# Tuning a nanobody against a YCII-related domain

The starting design is a 120-residue nanobody modelled against a YCII-related domain-containing protein from Kazachstania, lying across a mostly helical face. The effects on binding may be plausible, but every structure and outcome here is computed rather than measured.

Target sequence: MTEWCVVVMDKPGAERKKYGSLHVTGIKPIIKAGILLSGGQINDESNPPKAVGSHLQIRADTKQDVVEMLQNDPFSRYGVWDIDNAIIYRLDCVYRERLDLTL

Starting nanobody: EVQLVESGGGLVQAGGSLRLSCAASGFTVSGNLMYWYRQAPGKEREWVAAIFSEDTTFYADSVKGRFTISRDNSKNTVYLQMNSLKPEDTAVYYCNVFLLTEDVPPREYWGQGTQVTVSS

Modelled complex:
């Protein structure tokens, strides 16, 4: 089973706050299924920090499966994520510490 | 209003096949991510398979190559084709959806389950 690292930035003018709870609810089943292995929001360096994108680590057979998983997320459906410019690459993970979902 | 009803379970010998069905009402399966889970006696419920939009599918390692999830949008039904069944596949199988639209409050829904028993 192949693991993929994803960096997806928000589109200009994205309504991330508006769709945040829908997004978080939607990742719970994919965490439980072992498909989403790690995730978090990407912040800029402002004070307080502003969310500007998402980082994900996804278990999938192909890069296209990763793209389609991202397309199903509420952040894609409601125009938050700039999926066309996402950075997706294979990862051979050598170390990971488990953390429970904190939201 | 939202309902999931599983069927197609039964008793089968090891090496056999079964096809489970999950009839959905109150929402459309074509627009939603659908899951199968199973629970053996005394064990935690575990994920088996998922089907995403455009029919992208994901499987637990224990069933990959033996089980196939699919859907028929005209019947609003999701299927789990189970081949090469093993006694370890014995469980109650549940259909599951997490509705993620603005029109319905986000919520997880489960069917009542269908029993699959695989004899050696």
């Amino acid at each position: 089973m192949t693991e993929w690292c994803v960096v997806v930035m928000d589109k200009p003018g994205a309504e991330r706050k508006k769709y945040g709870s829908l997004h978080v609810t939607g990742i719970k089943p994919i965490i439980k299924a072992g498909i989403l292995l790690s995730g978090g929001q990407i912040n800029d360096e402002s004070n307080p920090p502003k969310a500007v994108g998402s980082h994900l680590q996804i278990r999938a057979d192909t890069k296209q499966d990763v793209v389609e998983m991202l397309q199903n997320d509420p952040f894609s459906r409601y125009g938050v994520w700039d999926i066309d410019n996402a950075i997706i690459y294979r990862l051979d993970c050598v170390y990971r510490e488990r953390l429970d979902l904190t939201l | 209003e939202v309902q999931l009803v599983e069927s197609g379970g039964g008793l089968v010998q090891a090496g056999g096949s079964l096809r489970l069905s999950c009839a959905a009402s109150g929402f459309t399966v074509s627009g939603n991510l659908m899951y199968w889970y199973r629970q053996a006696p005394g064990k935690e419920r575990e994920w088996v398979a998922a089907i995403f939009s455009e029919d992208t599918t994901f499987y637990a390692d224990s069933v990959k190559g033996r089980f196939t999830i699919s859907r028929d949008n005209s019947k609003n039904t999701v299927y789990l084709q189970m081949n090469s069944l093993k006694p370890e596949d014995t469980a109650v199988y549940y259909c599951n959806v997490f509705l993620l639209t603005e029109d319905v409050p986000p919520r997880e829904y489960w069917g009542q389950g269908t029993q699959v028993t695989v004899s050696s």

Numbering is sequential along each chain, not by an antibody scheme. In CDR1, Leu33 touches target Asn72 and Tyr35 rests on target Pro29. In CDR2, Phe52 meets target Ile30, Met69 and Asn72, while Phe58 covers target Ile35 and Ala60. The binder's Ser53 and Thr56 hydrogen-bond to target Asn72 and Glu68 respectively. CDR3 lays Phe98, Leu100 and Pro106 along the target helix around Thr25.

Each mutant is built from the best design so far, the parent, and replaces it only if predicted to be better. Changes always refer to the binder.

Mutant 1. Would you expect Y35I/S53T/F98R to loosen the binder's hold? Result: Yes, the predicted hold loosens. No reliable pose emerges. Tyr35 and Phe98 both lay against target Pro29, so losing two rings there may hurt, but the three changes cannot be separated.

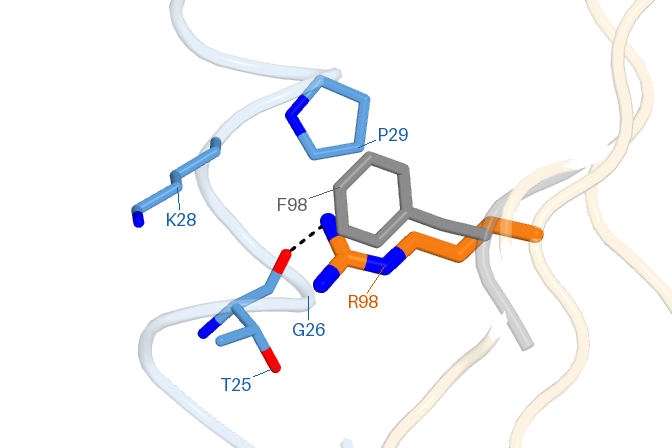
F98R near target Thr25, Lys28 and Pro29, with the old side chain gray, the new one orange and target residues blue. Each close-up shows one of several predicted models, with close polar atoms joined by dashes; the text follows the consensus of the predictions, so the two can differ.

Mutant 2. Does S53E/T56K/E102F gain or lose affinity? Result: It loses predicted affinity. The model cannot place it with confidence. Long, charged side chains replace the small hydroxyl groups bonded to target Asn72 and Glu68, and may not fit. In CDR3, Glu102 previously touched target Tyr78.

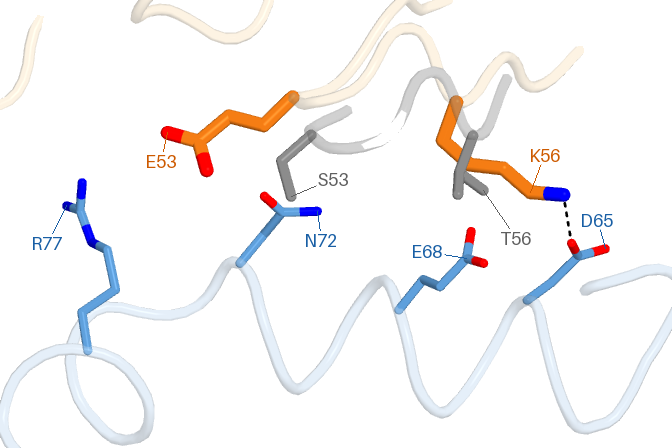
T56K and S53E near target Asp65, Glu68, Asn72 and Arg77.

Mutant 3. Is F52Y/P106L affinity-enhancing, reducing or neutral? Result: Affinity-reducing, by prediction. The pose is again uncertain. Tyrosine brings a hydroxyl toward the greasy target pair Ile30 and Met69, while leucine adds bulk by target Thr25. Either could be responsible.

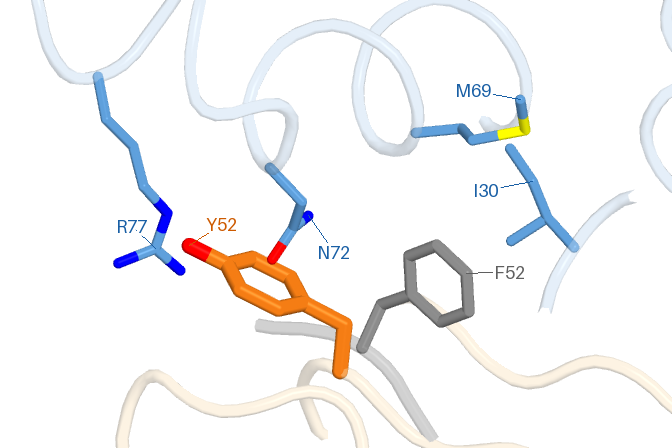
F52Y laid onto the parent's pose, near target Ile30, Met69, Asn72 and Arg77.

Mutant 4. How does F58L/F98S/L100Q change affinity? Result: It is predicted to lower it. No dependable pose remains. Three hydrophobic side chains shrink or turn polar, which plausibly uncovers both target Ile35 and the helix from Leu22 to Pro29.

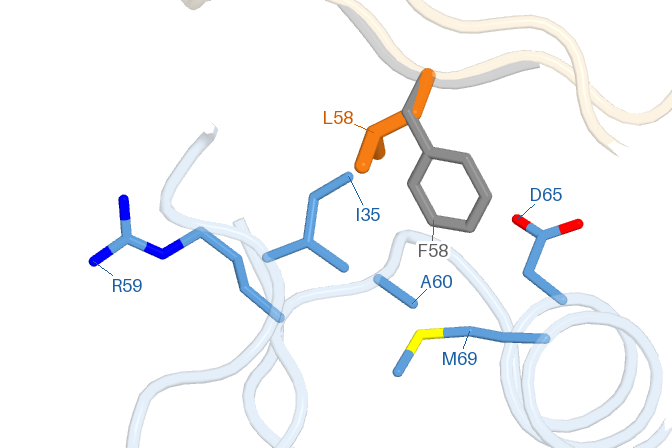
F58L laid onto the parent's pose, near target Ile35, Ala60, Asp65 and Met69.

Mutant 5. Should E54G/F98W loosen the hold? Result: No, the modelled hold tightens, and this becomes the parent. Trp98 keeps phenylalanine's contacts with target Thr25 and Pro29, using a broader ring. Glu54 in CDR2 had no stable partner, whereas glycine just grazes target Glu68 and Asn72. Removing a negative charge near Glu68 may help, though either change could carry the gain.

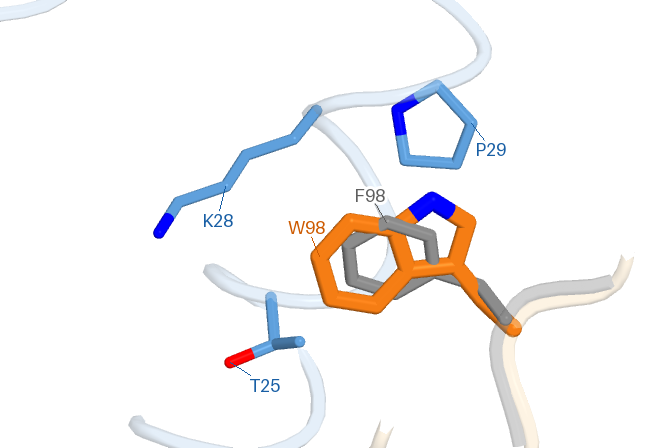
F98W near target Thr25, Lys28 and Pro29.

Mutant 6. Does T56R/F58Y/L100D gain or lose affinity? Result: It loses a great deal of predicted affinity. There is no trustworthy pose. Thr56 had fitted against target Asp65 and Glu68, and Phe58 gains a hydroxyl at a nonpolar site. Aspartate seems especially ill suited to replace Leu100 against target Leu22 and Pro74, but it is not tested alone.

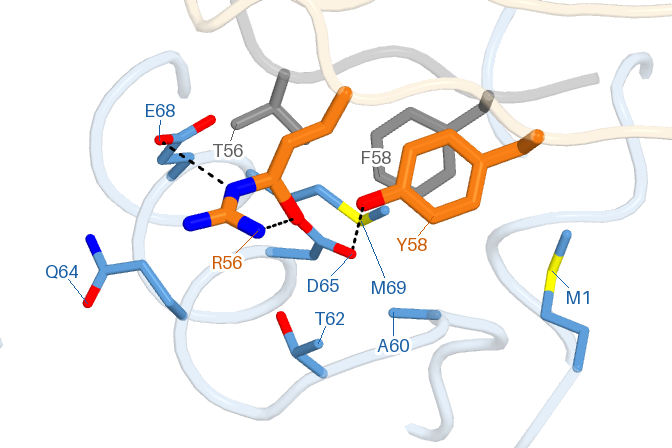
F58Y and T56R near target Ala60, Asp65, Glu68 and Met69.

Mutant 7. Would you class F52L/S53T/P106A as enhancing, reducing or neutral? Result: Computed to be affinity-enhancing, so all three carry forward. Leu52 trades target Ile30 for Glu68 while keeping Met69 and Asn72. Thr53 retains serine's hydrogen bonds to target Asn72 and adds packing. Ala106 keeps target Thr25 but leaves Leu22. The binder's Phe58 now reaches target Asp65 and Met69, suggesting that CDR2 sits more snugly.

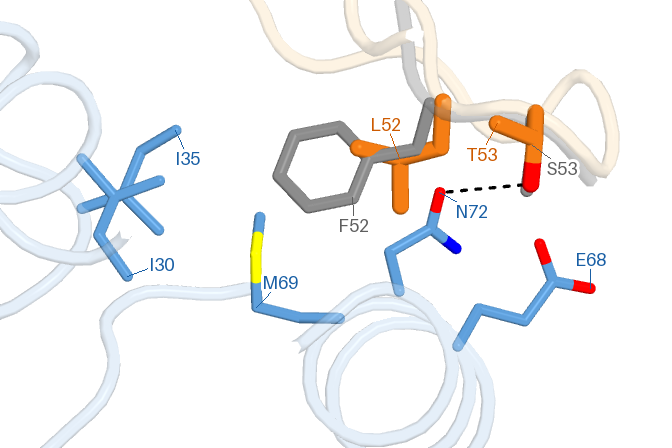
F52L and S53T near target Ile30, Glu68, Met69 and Asn72.

Mutant 8. What does L33M do to affinity? Result: It raises predicted affinity and joins the parent. Leucine touched only target Asn72, while the longer, flexible methionine also reaches Met69. The backbone at binder Gly54 and Asp55 now hydrogen-bonds to target Glu68, so the benefit may extend into CDR2.

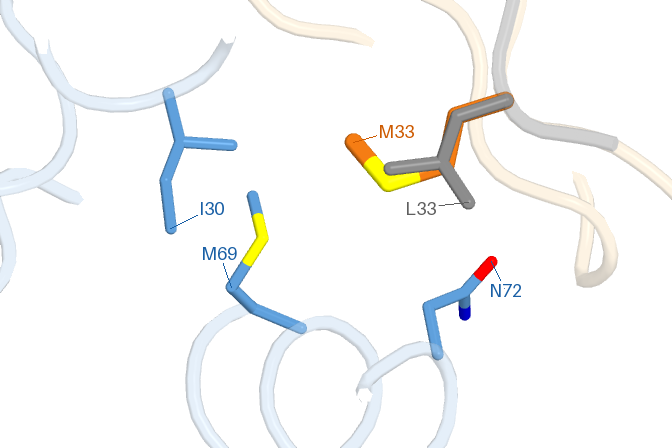
L33M near target Ile30, Met69 and Asn72.

Mutant 9. Would F58L/L100I loosen the hold? Result: Yes, it loosens sharply in the model. Leu58 loses target Ala60, and Ile100 loses target Pro74. Both backbone bonds to target Glu68 also disappear. Both changes stay hydrophobic, which suggests that shape matters too.

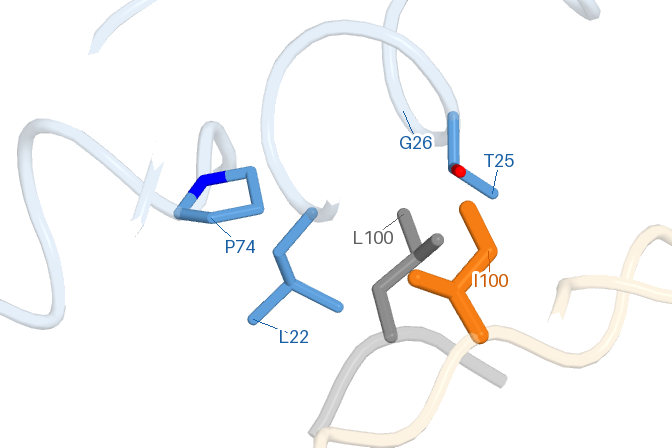
L100I near target Leu22, Thr25, Gly26 and Pro74.

Mutant 10. Does L100I/V104G/A106G gain or lose affinity? Result: Predicted affinity is lost. Ile100 keeps only target Thr25, dropping Leu22, Gly26 and Pro74. Valine at 104 had no lasting contact and alanine at 106 packed on Thr25, which both glycines merely brush. They may also make CDR3 floppier.

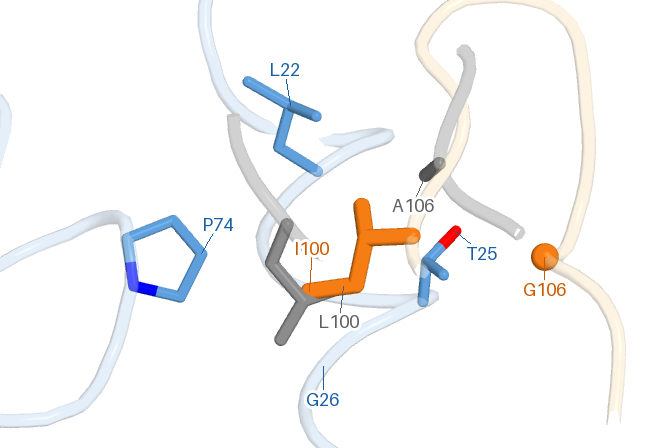
L100I and A106G near target Leu22, Thr25, Gly26 and Pro74.

Mutant 11. Is L52F/L100I enhancing, reducing or neutral? Result: Strongly affinity-reducing, as modelled. The restored Phe52 regains target Ile30 and Asn72 but leaves Glu68, and the backbone bonds to Glu68 vanish. Ile100 misses target Thr25 and Pro74. The ring may crowd the binder's Met33, which loses target Met69, though the blame cannot be divided.

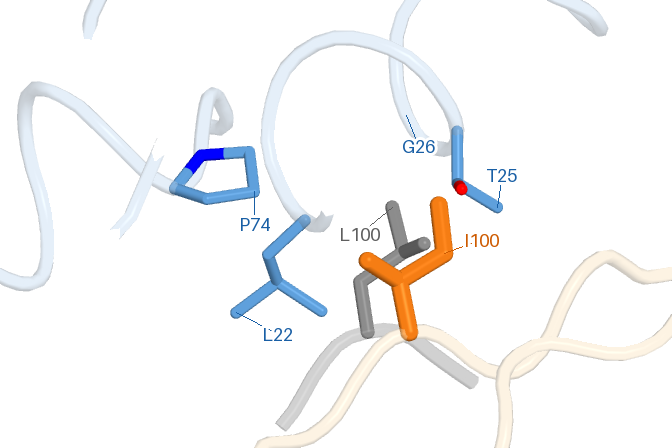
L100I beside target Leu22, Thr25, Gly26 and Pro74.

Mutant 12. How does V104G affect affinity? Result: It lowers predicted affinity. Neither side chain holds a steady target contact, so local packing does not explain this. CDR2 loses its backbone bonds to target Glu68, perhaps because a more flexible CDR3 shifts the whole binder.

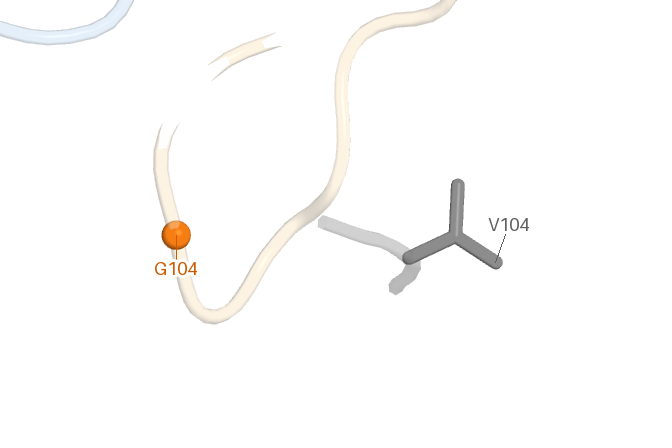
V104G with the parent laid onto the new pose and no target residue close enough to draw.

Mutant 13. Would you expect T57R/V104G to loosen the hold? Result: Yes, it is predicted to loosen. Neither position engages the target consistently, before or after, and the backbone bonds to target Glu68 are again absent. Arginine in CDR2 does not rescue the glycine change.

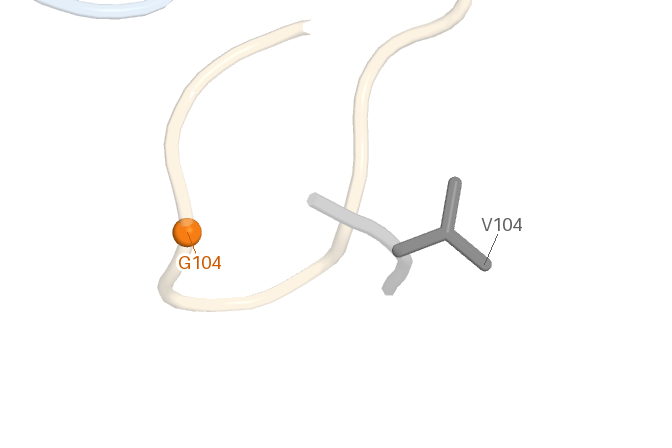
V104G in this double mutant, with the parent laid onto the new pose and no target residue within drawing range.

Mutant 14. Does L100M gain or lose affinity? Result: It loses computed affinity. Methionine keeps target Leu22, Thr25 and Gly26 but misses Pro74, as isoleucine did, and the backbone bonds to target Glu68 go too. Leucine's forked tip seems better shaped to span this site.

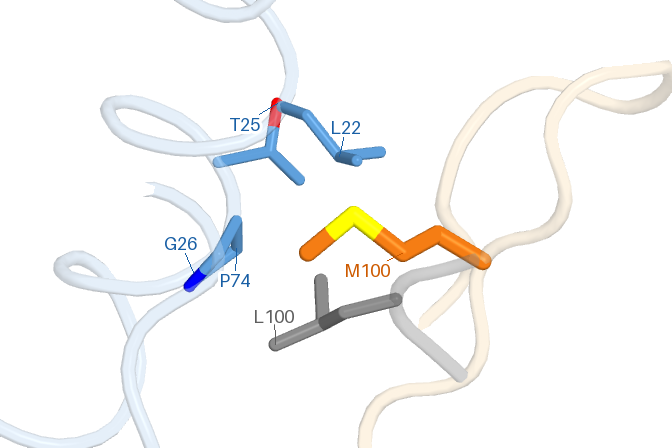
L100M near target Leu22, Thr25, Gly26 and Pro74.

Mutant 15. How would you class F58L/R107E: enhancing, reducing or neutral? Result: Markedly affinity-reducing, by prediction. Leu58 keeps target Asp65 and Met69 but gives up Ile35 and Ala60. Position 107 in CDR3 has no stable partner with either charge. The missing ring is the likelier cause, although F58L never appears alone.

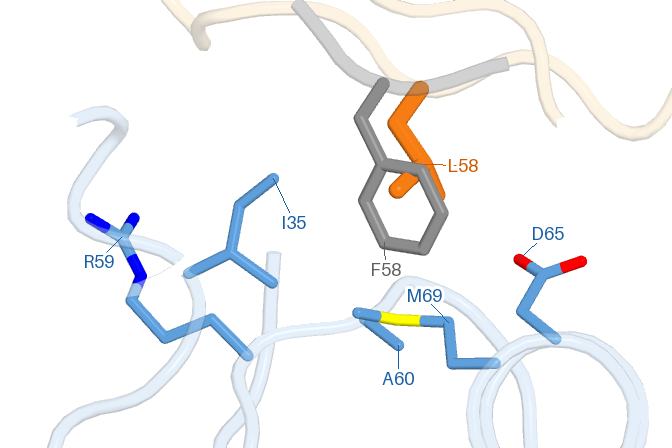
F58L near target Ile35, Ala60, Asp65 and Met69.

Mutant 16. How does Y35G change affinity? Result: Predicted affinity falls steeply. Glycine leaves nothing to pack against target Pro29, and the binder's Met33 loses target Met69 and Asn72. The ring probably both covers the proline and supports its neighbours.

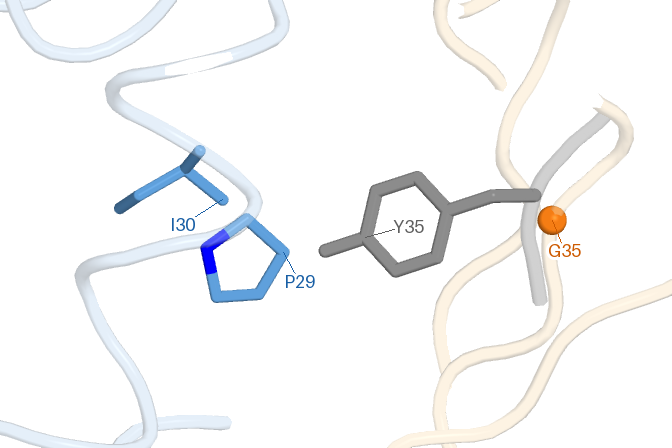
Y35G near target Pro29 and Ile30.

Mutant 17. Would G54L loosen the hold? Result: Yes, the computed hold weakens. Leucine picks up target Gln71, but the backbone at binder positions 54 and 55 no longer bonds to target Glu68. Glycine probably lets this turn approach more closely.

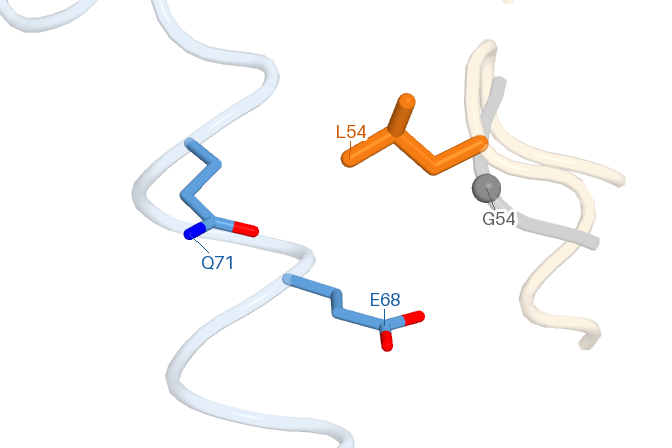
G54L near target Glu68 and Gln71.

The best design is mutant 8, carrying L33M/F52L/S53T/E54G/F98W/P106A. It is predicted to bind far better than the start, with moderate confidence in the modelled interface.

Final nanobody: EVQLVESGGGLVQAGGSLRLSCAASGFTVSGNMMYWYRQAPGKEREWVAAILTGDTTFYADSVKGRFTISRDNSKNTVYLQMNSLKPEDTAVYYCNVWLLTEDVPAREYWGQGTQVTVSS

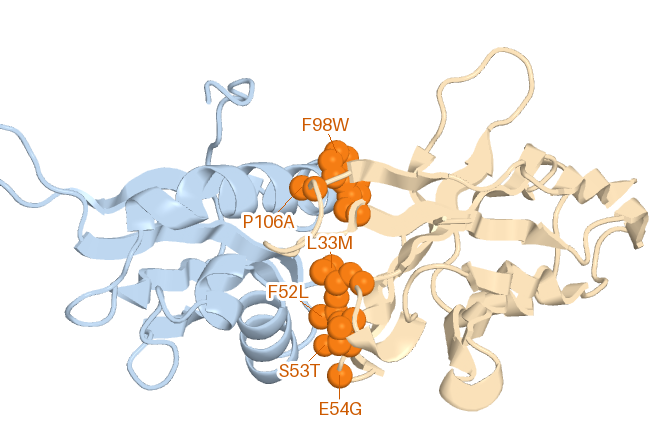
The final complex, with the target pale blue, the binder pale orange and side chains that differ from the start as orange spheres.

So what does this target want? The predictions favor aromatic rings at binder positions 35 and 98 over target Pro29, and phenylalanine at 58 across target Ile35, Ala60 and Met69. They favor leucine at 100, bridging target Leu22 and Pro74, and methionine at 33, reaching target Met69. Around target Glu68 and Asn72 they favor a compact CDR2, with Leu52, Thr53, Gly54 and Thr56 packing closely or supplying hydrogen bonds. The support is most direct for binder Met33, Tyr35, Gly54, Leu100 and Val104, each tested by a single change.

The same predictions argue against bulk at binder position 54 and glycine at 35 or 104. On evidence from combined changes only, they also discourage long charged side chains at 53 and 56, polar ones at 98 and 100, and trimming the ring at 58.